Target, a nucleoside 2-deoxyribosyltransferase from Candidatus Magasanikbacteria: MNIQFLASTKGGRELHKTYRDIVSLLETYGTVHGKHLTETSLTVHGETSLSSTAILDREIATLAHADLIVAEVTTPSLGVGYLIAIAVEKKKQVLCFYQGEHTDKLSAIIRGNDAIQLHLYKTREDIQHILETEI

Starting design, a 92-residue minibinder: GEIEVYFGGLTEEENEELNADLKALSSEDGDAARKKIFEKYVAKLDEEDLKEARENLARQLKEVGDSSAAGSVLKNMLEAIEAQLEKEEAAQ

The site centres on the target's strand from Ser41 to Val44, with the neighbouring Leu37, Glu39, Thr40 and His45. Lys10, Arg13, His16 and Arg20 form a basic flank. The binder's first strand pairs with the target's strand, the loop after it passes the target's Thr40 and Arg13, and its third and fourth helices meet the target's Leu42. Nothing here has been tested at the bench: structures and outcomes alike are computed. Every substitution is in the binder, and each step builds on the best design so far.

Claim: the G8P, E52D variant is a better binder than the starting design. Agree or disagree?

Result: Agree, it is predicted to bind better, and both substitutions are kept. In the loop, Gly8 gives backbone hydrogen bonds to the target's His16 and Thr40, whereas Pro8 nestles against His16, Thr38, Glu39 and Thr40. Its ring may fill space and stiffen the loop. In the third helix, Asp52 gives up Glu52's contacts with the target's Glu39 and Thr40 for a salt bridge to Arg20, which the binder's Asp46 releases. The binder's Asn56 now hydrogen-bonds to the target's Thr40 backbone, and its Arg59 pairs with Glu39. Either substitution could account for the gain.

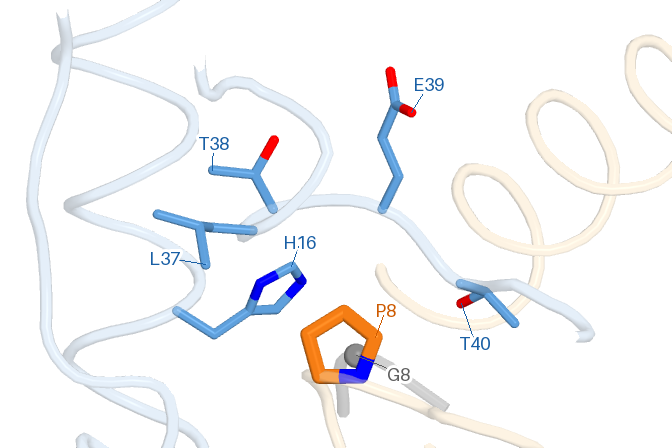
G8P near the target's His16 and Leu37 to Thr40, with the old binder laid onto the new pose, the old side chain gray, the new one orange and target residues blue. Only one of the repeated predictions is pictured each time, with dashes for its possible hydrogen bonds; the discussion ignores those that don't recur across predictions.

How does the L10F, T11N variant fare against the best design so far?

Result: It fares worse in the prediction. Loop residues Leu10 and Thr11 only graze the target's Arg13, and the variant has no reliable pose. Such light contacts do not explain the loss.

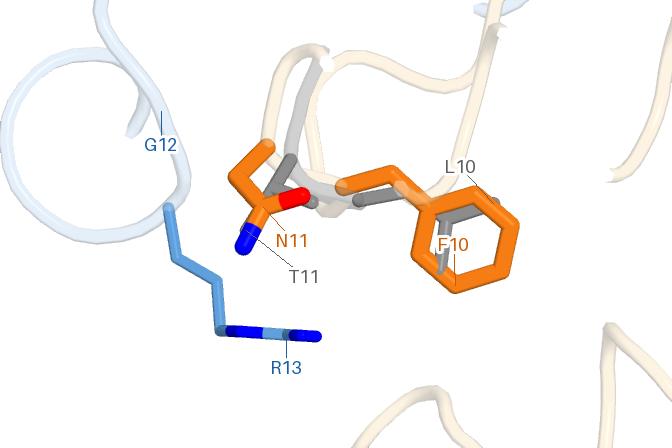
L10F and T11N near the target's Gly12 and Arg13.

True or false: G9F with N56I changes binding very little.

Result: False; predicted binding deteriorates, and the model cannot place the variant with confidence. Gly9's backbone hydrogen-bonds to the target's Arg13, and a phenyl ring may crowd that loop. Isoleucine, for its part, lacks the amide with which Asn56 bonds to the target's Thr40 backbone.

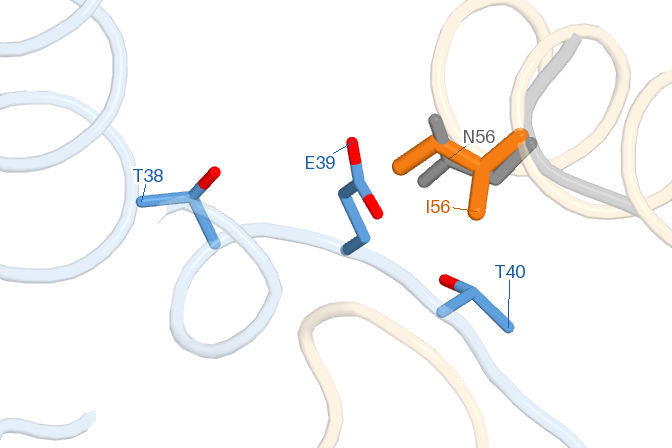
N56I near the target's Thr38, Glu39 and Thr40, with the variant laid onto the earlier design's pose.

Would L10I with E14I count as an affinity-maturing change?

Result: No, it sharply erodes predicted affinity and leaves the pose uncertain. Glu14, in the first helix, forms a salt bridge with the target's Arg13 that isoleucine cannot make. That is a plausible cause, though branching at position 10 may also disturb the loop.

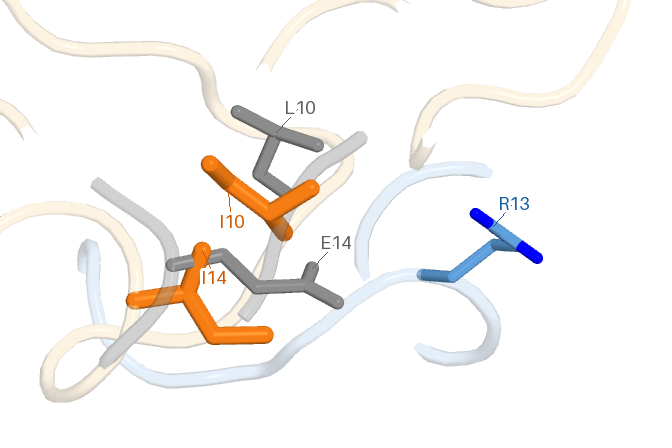
L10I and E14I near the target's Arg13.

How would you rate R59I with V73L as a modification to binding?

Result: Most likely very harmful, by the prediction, with no dependable pose. Isoleucine removes the charge that pairs Arg59 with the target's Glu39. Val73, in the fourth helix, rests against the target's Leu42, where a longer side chain may not fit.

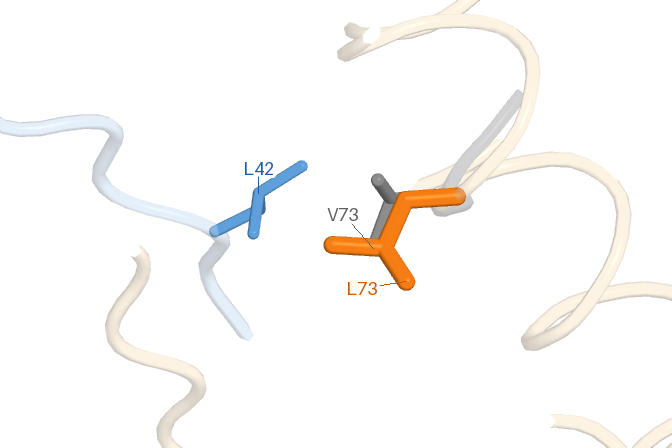
V73L beside the target's Leu42.

Claim: the E4Q, E12W variant outdoes the best design so far. Agree or disagree?

Result: Agree, the model expects better binding, and both substitutions carry forward. Gln4 keeps Glu4's backbone pairing with the target's Thr43 and its hydrogen bond to His45. In the first helix, Trp12 loses Glu12's salt bridge to the target's Lys10 but still lies against it, and an indole suits lysine's long hydrocarbon stem. The binder's Tyr6 also regains its hydrogen bond and packing with the target's Leu37. The credit cannot be divided.

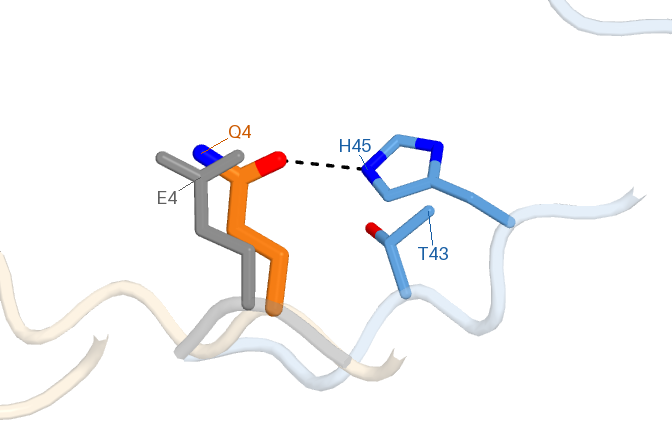
E4Q beside the target's Thr43 and His45.

How does Y6P with L74M fare?

Result: Far worse, as modelled, and no trustworthy pose emerges. Tyr6 pairs backbone to backbone with the target's Ser41 while its side chain engages Leu37. Proline has neither the backbone NH that strand pairing uses nor that reach. Met74 may also upset the fit that Leu74 has against the target's Leu42.

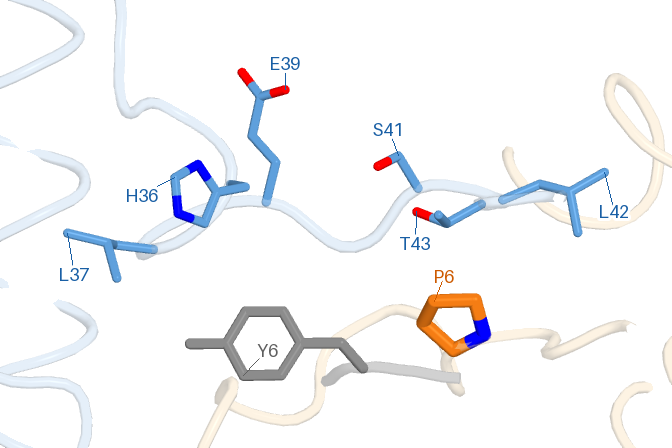
Y6P near the target's Leu37, Glu39 and Ser41.

True or false: V5E with F7E leaves binding much as it is.

Result: False; computed binding falls steeply, with no convincing pose. Val5, on the strand, brushes the target's Ser41 and Leu42, and Phe7 leans on its Thr40. Putting charges at these hydrophobic positions probably costs packing, perhaps within the binder itself.

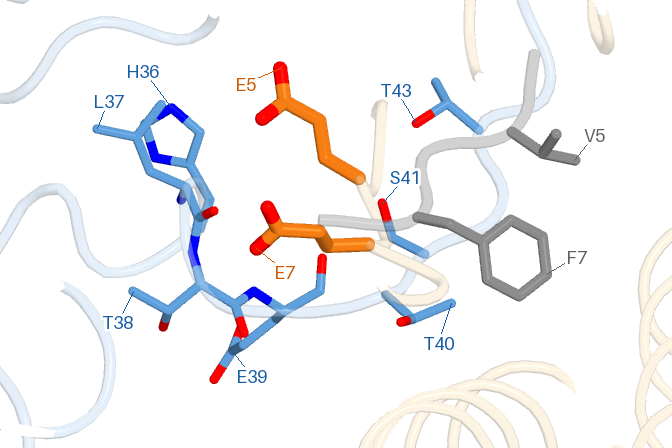
V5E and F7E near the target's Thr40, Ser41 and Thr43, with the variant laid onto the earlier design's pose.

Would E2R with N56E mature affinity?

Result: No, predicted affinity drops a long way, and the pose is unresolved. Glu2 holds the target's His45 through the backbone, which arginine could also do. Glu56 seems the likelier problem, since it replaces a hydrogen-bonding amide with a negative charge beside the target's Glu39.

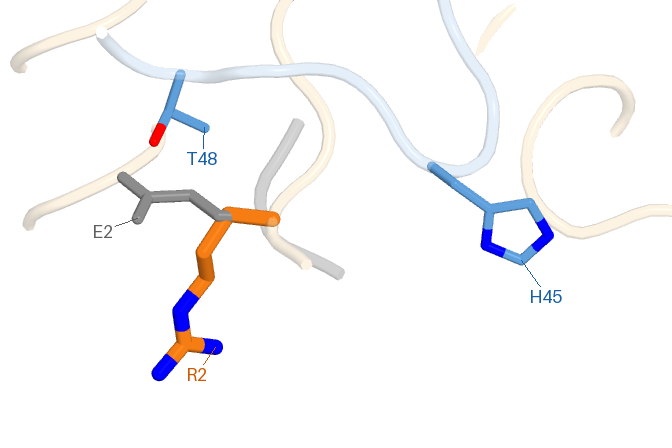
E2R near the target's His45 and Thr48.

What rating does E2D with L74A earn?

Result: Harmful, most likely, in the model. Asp2 preserves the backbone bond to the target's His45. Ala74, however, scarcely reaches the target's Leu42, which Leu74 covers, and the binder's Leu57 slips off the target's Ser41. Thinner hydrophobic packing is a reasonable explanation.

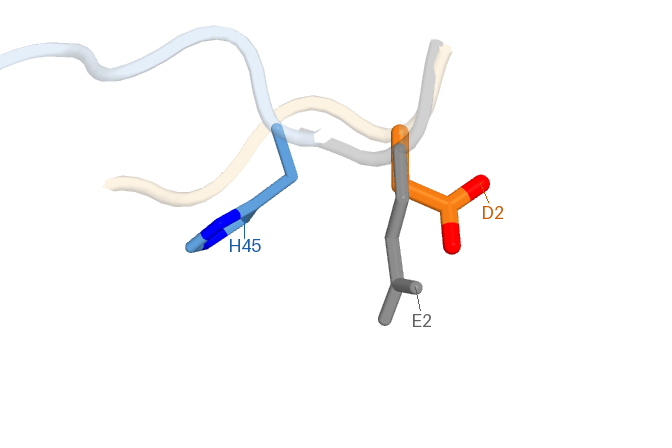
E2D beside the target's His45.

Claim: Y6I with V73M improves on the best design so far. Agree or disagree?

Result: Disagree; it is predicted to bind far worse. Ile6 still pairs with the target's Ser41 but loses both the packing and the hydrogen bond that tyrosine offers Leu37. Met73 stays on the target's Leu42, while the binder's Leu57 loses Ser41. Strand pairing alone appears insufficient at position 6, though Met73 may share the blame.

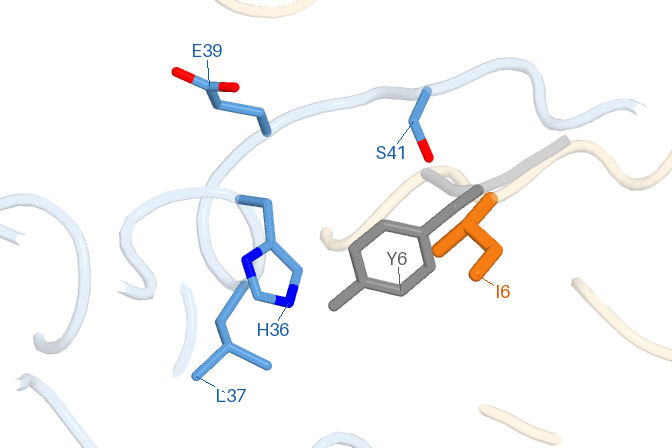
Y6I near the target's His36, Leu37, Glu39 and Ser41.

How does the L10V, L74Q variant compare?

Result: It fares much worse in the calculation and cannot be placed reliably. Gln74 puts a polar amide where leucine meets the target's Leu42, presumably a poor match. Val10 shortens a residue that hardly touches the target's Arg13, and its share is unknown.

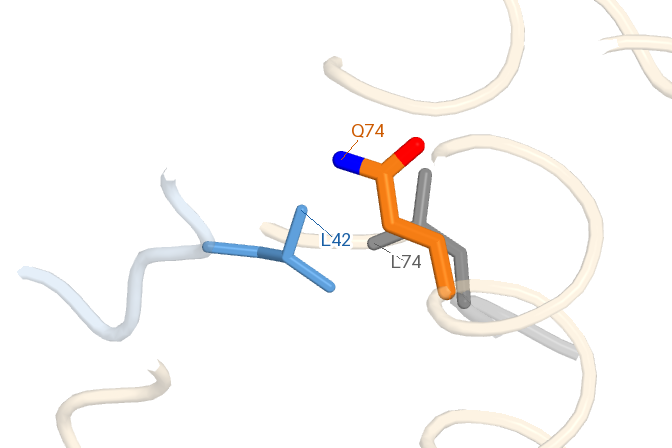
L74Q beside the target's Leu42.

True or false: P8Y with N56I makes little difference to binding.

Result: False; modelled binding deteriorates greatly. Tyr8 reaches further than proline, touching the target's Arg20 and Leu37 and hydrogen-bonding to the His16 backbone. Yet Ile56 keeps only the target's Glu39 and loses Thr40. The binder's Tyr6 stops packing against the target's Leu37, and the salt bridges from its Glu48 to Lys17 and its Arg59 to Glu39 disappear. New contacts at one position seem to come at the expense of others.

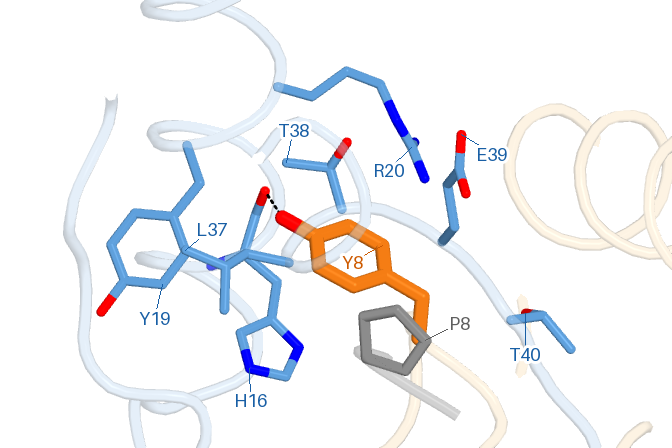
P8Y among the target's His16, Tyr19, Arg20 and Leu37 to Thr40.

Is Y6E with G9D an affinity-maturing change?

Result: No, expected affinity is far lower, and there is no confident placement. Glu6 removes the ring that meets the target's Leu37 and brings an acid near Glu39. Asp9 might seem to suit the target's Arg13, but the existing bond there comes from the backbone and may rely on glycine's flexibility.

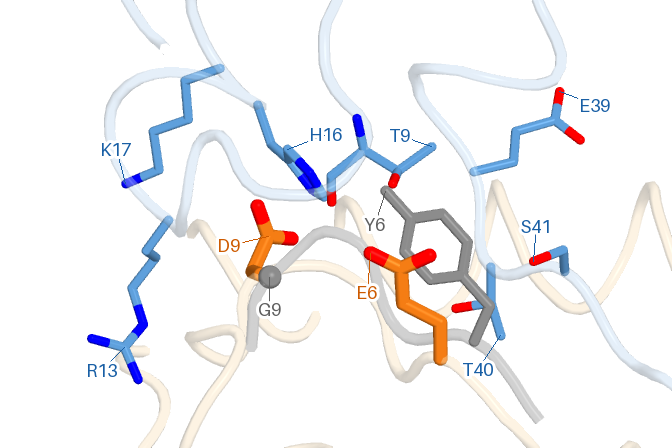
Y6E and G9D near the target's Arg13, His16, Glu39 and Ser41.

How would you rate I3Y with D52Y?

Result: Beneficial, most likely, according to the model, and both are retained. Tyr3, like Ile3, lies against the target's Leu42, perhaps covering it more broadly. Tyr52 gives up Asp52's salt bridge but stays against the target's Arg20. Aromatic rings stack well with arginine, and the binder's Glu48 and Asp49 still supply countercharge. Neither tyrosine is tested alone.

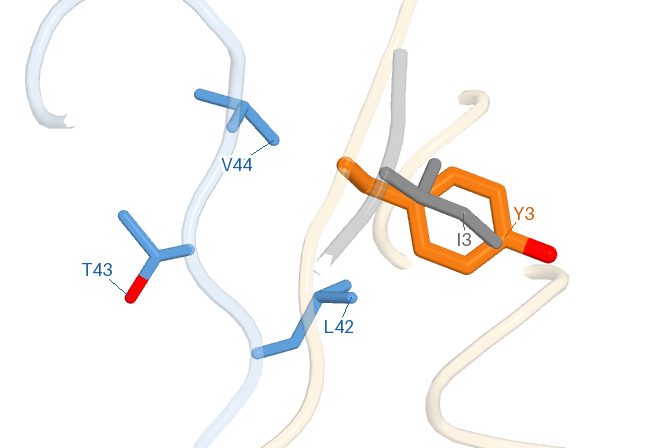
I3Y beside the target's Leu42, Thr43 and Val44.

Claim: the E2R, K44Y variant binds better than the best design so far. Agree or disagree?

Result: Disagree; predicted binding is about equal, and the pair is not adopted. Arg2 keeps the backbone bond to the target's His45. In the second helix, Tyr44 only skims the target's Arg13, to which Lys44's backbone hydrogen-bonds. The tolerance of Arg2 here supports suspecting N56E in the earlier pairing, although the background has changed.

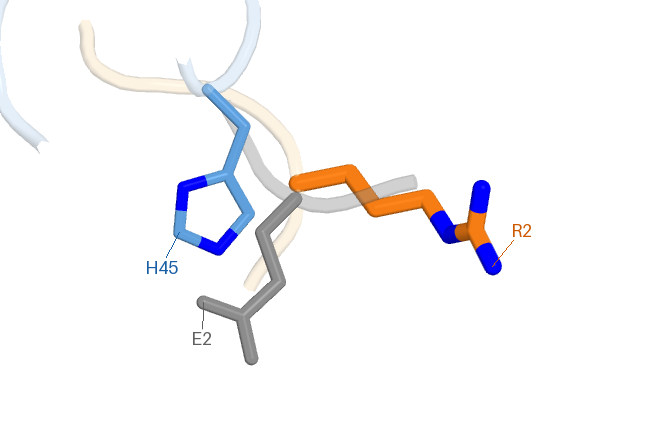
E2R beside the target's His45.

Briefly, how does P8V with A53G fare?

Result: It fares far worse in the prediction. Val8 keeps the target's Thr38 and Glu39 and gains a backbone bond to Thr40, but leaves His16. Gly53 lacks the methyl that Ala53 sets against the target's Thr40 and may loosen the third helix. The binder's Asp49 and Lys44 also lose hydrogen bonds, to the target's His16 and Arg13 respectively.

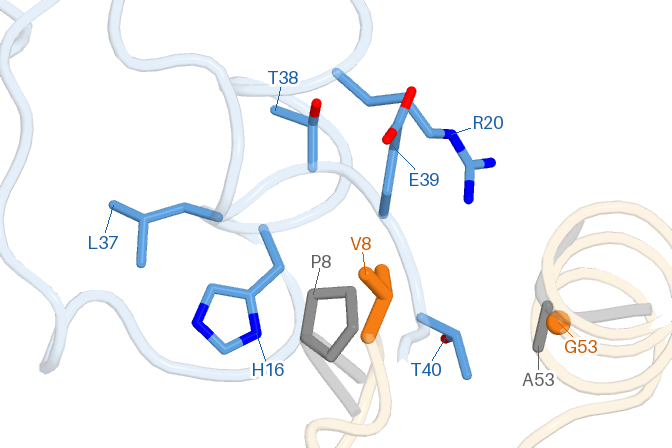
P8V and A53G near the target's His16, Arg20 and Leu37 to Thr40.

True or false: P8F with A70L changes binding very little.

Result: False; predicted binding declines. Phe8 extends to the target's Arg20 and Leu37, and Leu70, in the fourth helix, settles against the target's Leu42 and Val44, which alanine only grazes. The added contacts do not explain the decline, though losing proline's rigidity might.

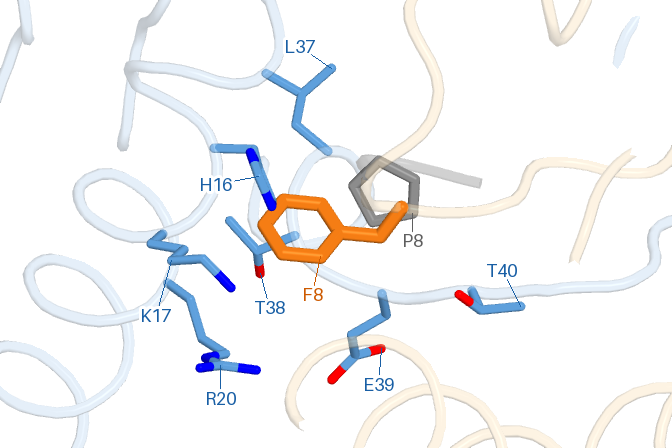
P8F among the target's His16, Lys17, Arg20 and Leu37 to Thr40.

The best design overall is the one reached with I3Y and D52Y. Relative to the start it carries I3Y, E4Q, G8P, E12W and E52Y, and it is predicted to bind far better, with a confidently modelled interface.

Final design: GEYQVYFPGLTWEENEELNADLKALSSEDGDAARKKIFEKYVAKLDEEDLKYARENLARQLKEVGDSSAAGSVLKNMLEAIEAQLEKEEAAQ

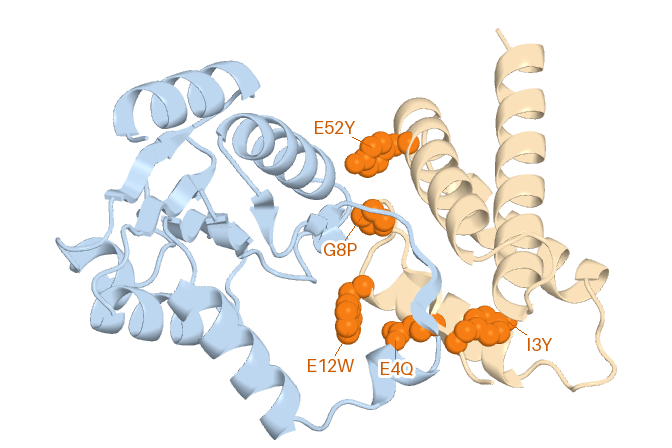
The whole final complex, with the target pale blue, the binder pale orange and side chains that differ from the start as orange spheres.

For this target, the predictions favor a binder whose positions 2, 4 and 6 pair through the backbone with the target's His45, Thr43 and Ser41, with tyrosine at 6 reaching Leu37. They favor hydrophobic cover for the target's Leu42 from Tyr3, Val73 and Leu74. Around the target's Thr40, they favor a compact Pro8 with Phe7, Ala53, Asn56 and Leu57, and Arg59 opposite the target's Glu39.

On the basic flank, the favored arrangement mixes acids and aromatics. The binder's Gly9 and Glu14 hold the target's Arg13, its Asp46, Glu48 and Asp49 face the target's Lys17 and Arg20, and its Trp12 and Tyr52 lie against the target's Lys10 and Arg20 respectively.

The predictions argue against replacing the binder's Tyr6, Pro8, Gly9, Leu10 or Asn56, putting charges at 5 and 7, enlarging Val73, or making Leu74 small or polar. Because every substitution comes with a partner, these preferences are inferences, and extra contacts alone do not ensure better predicted binding.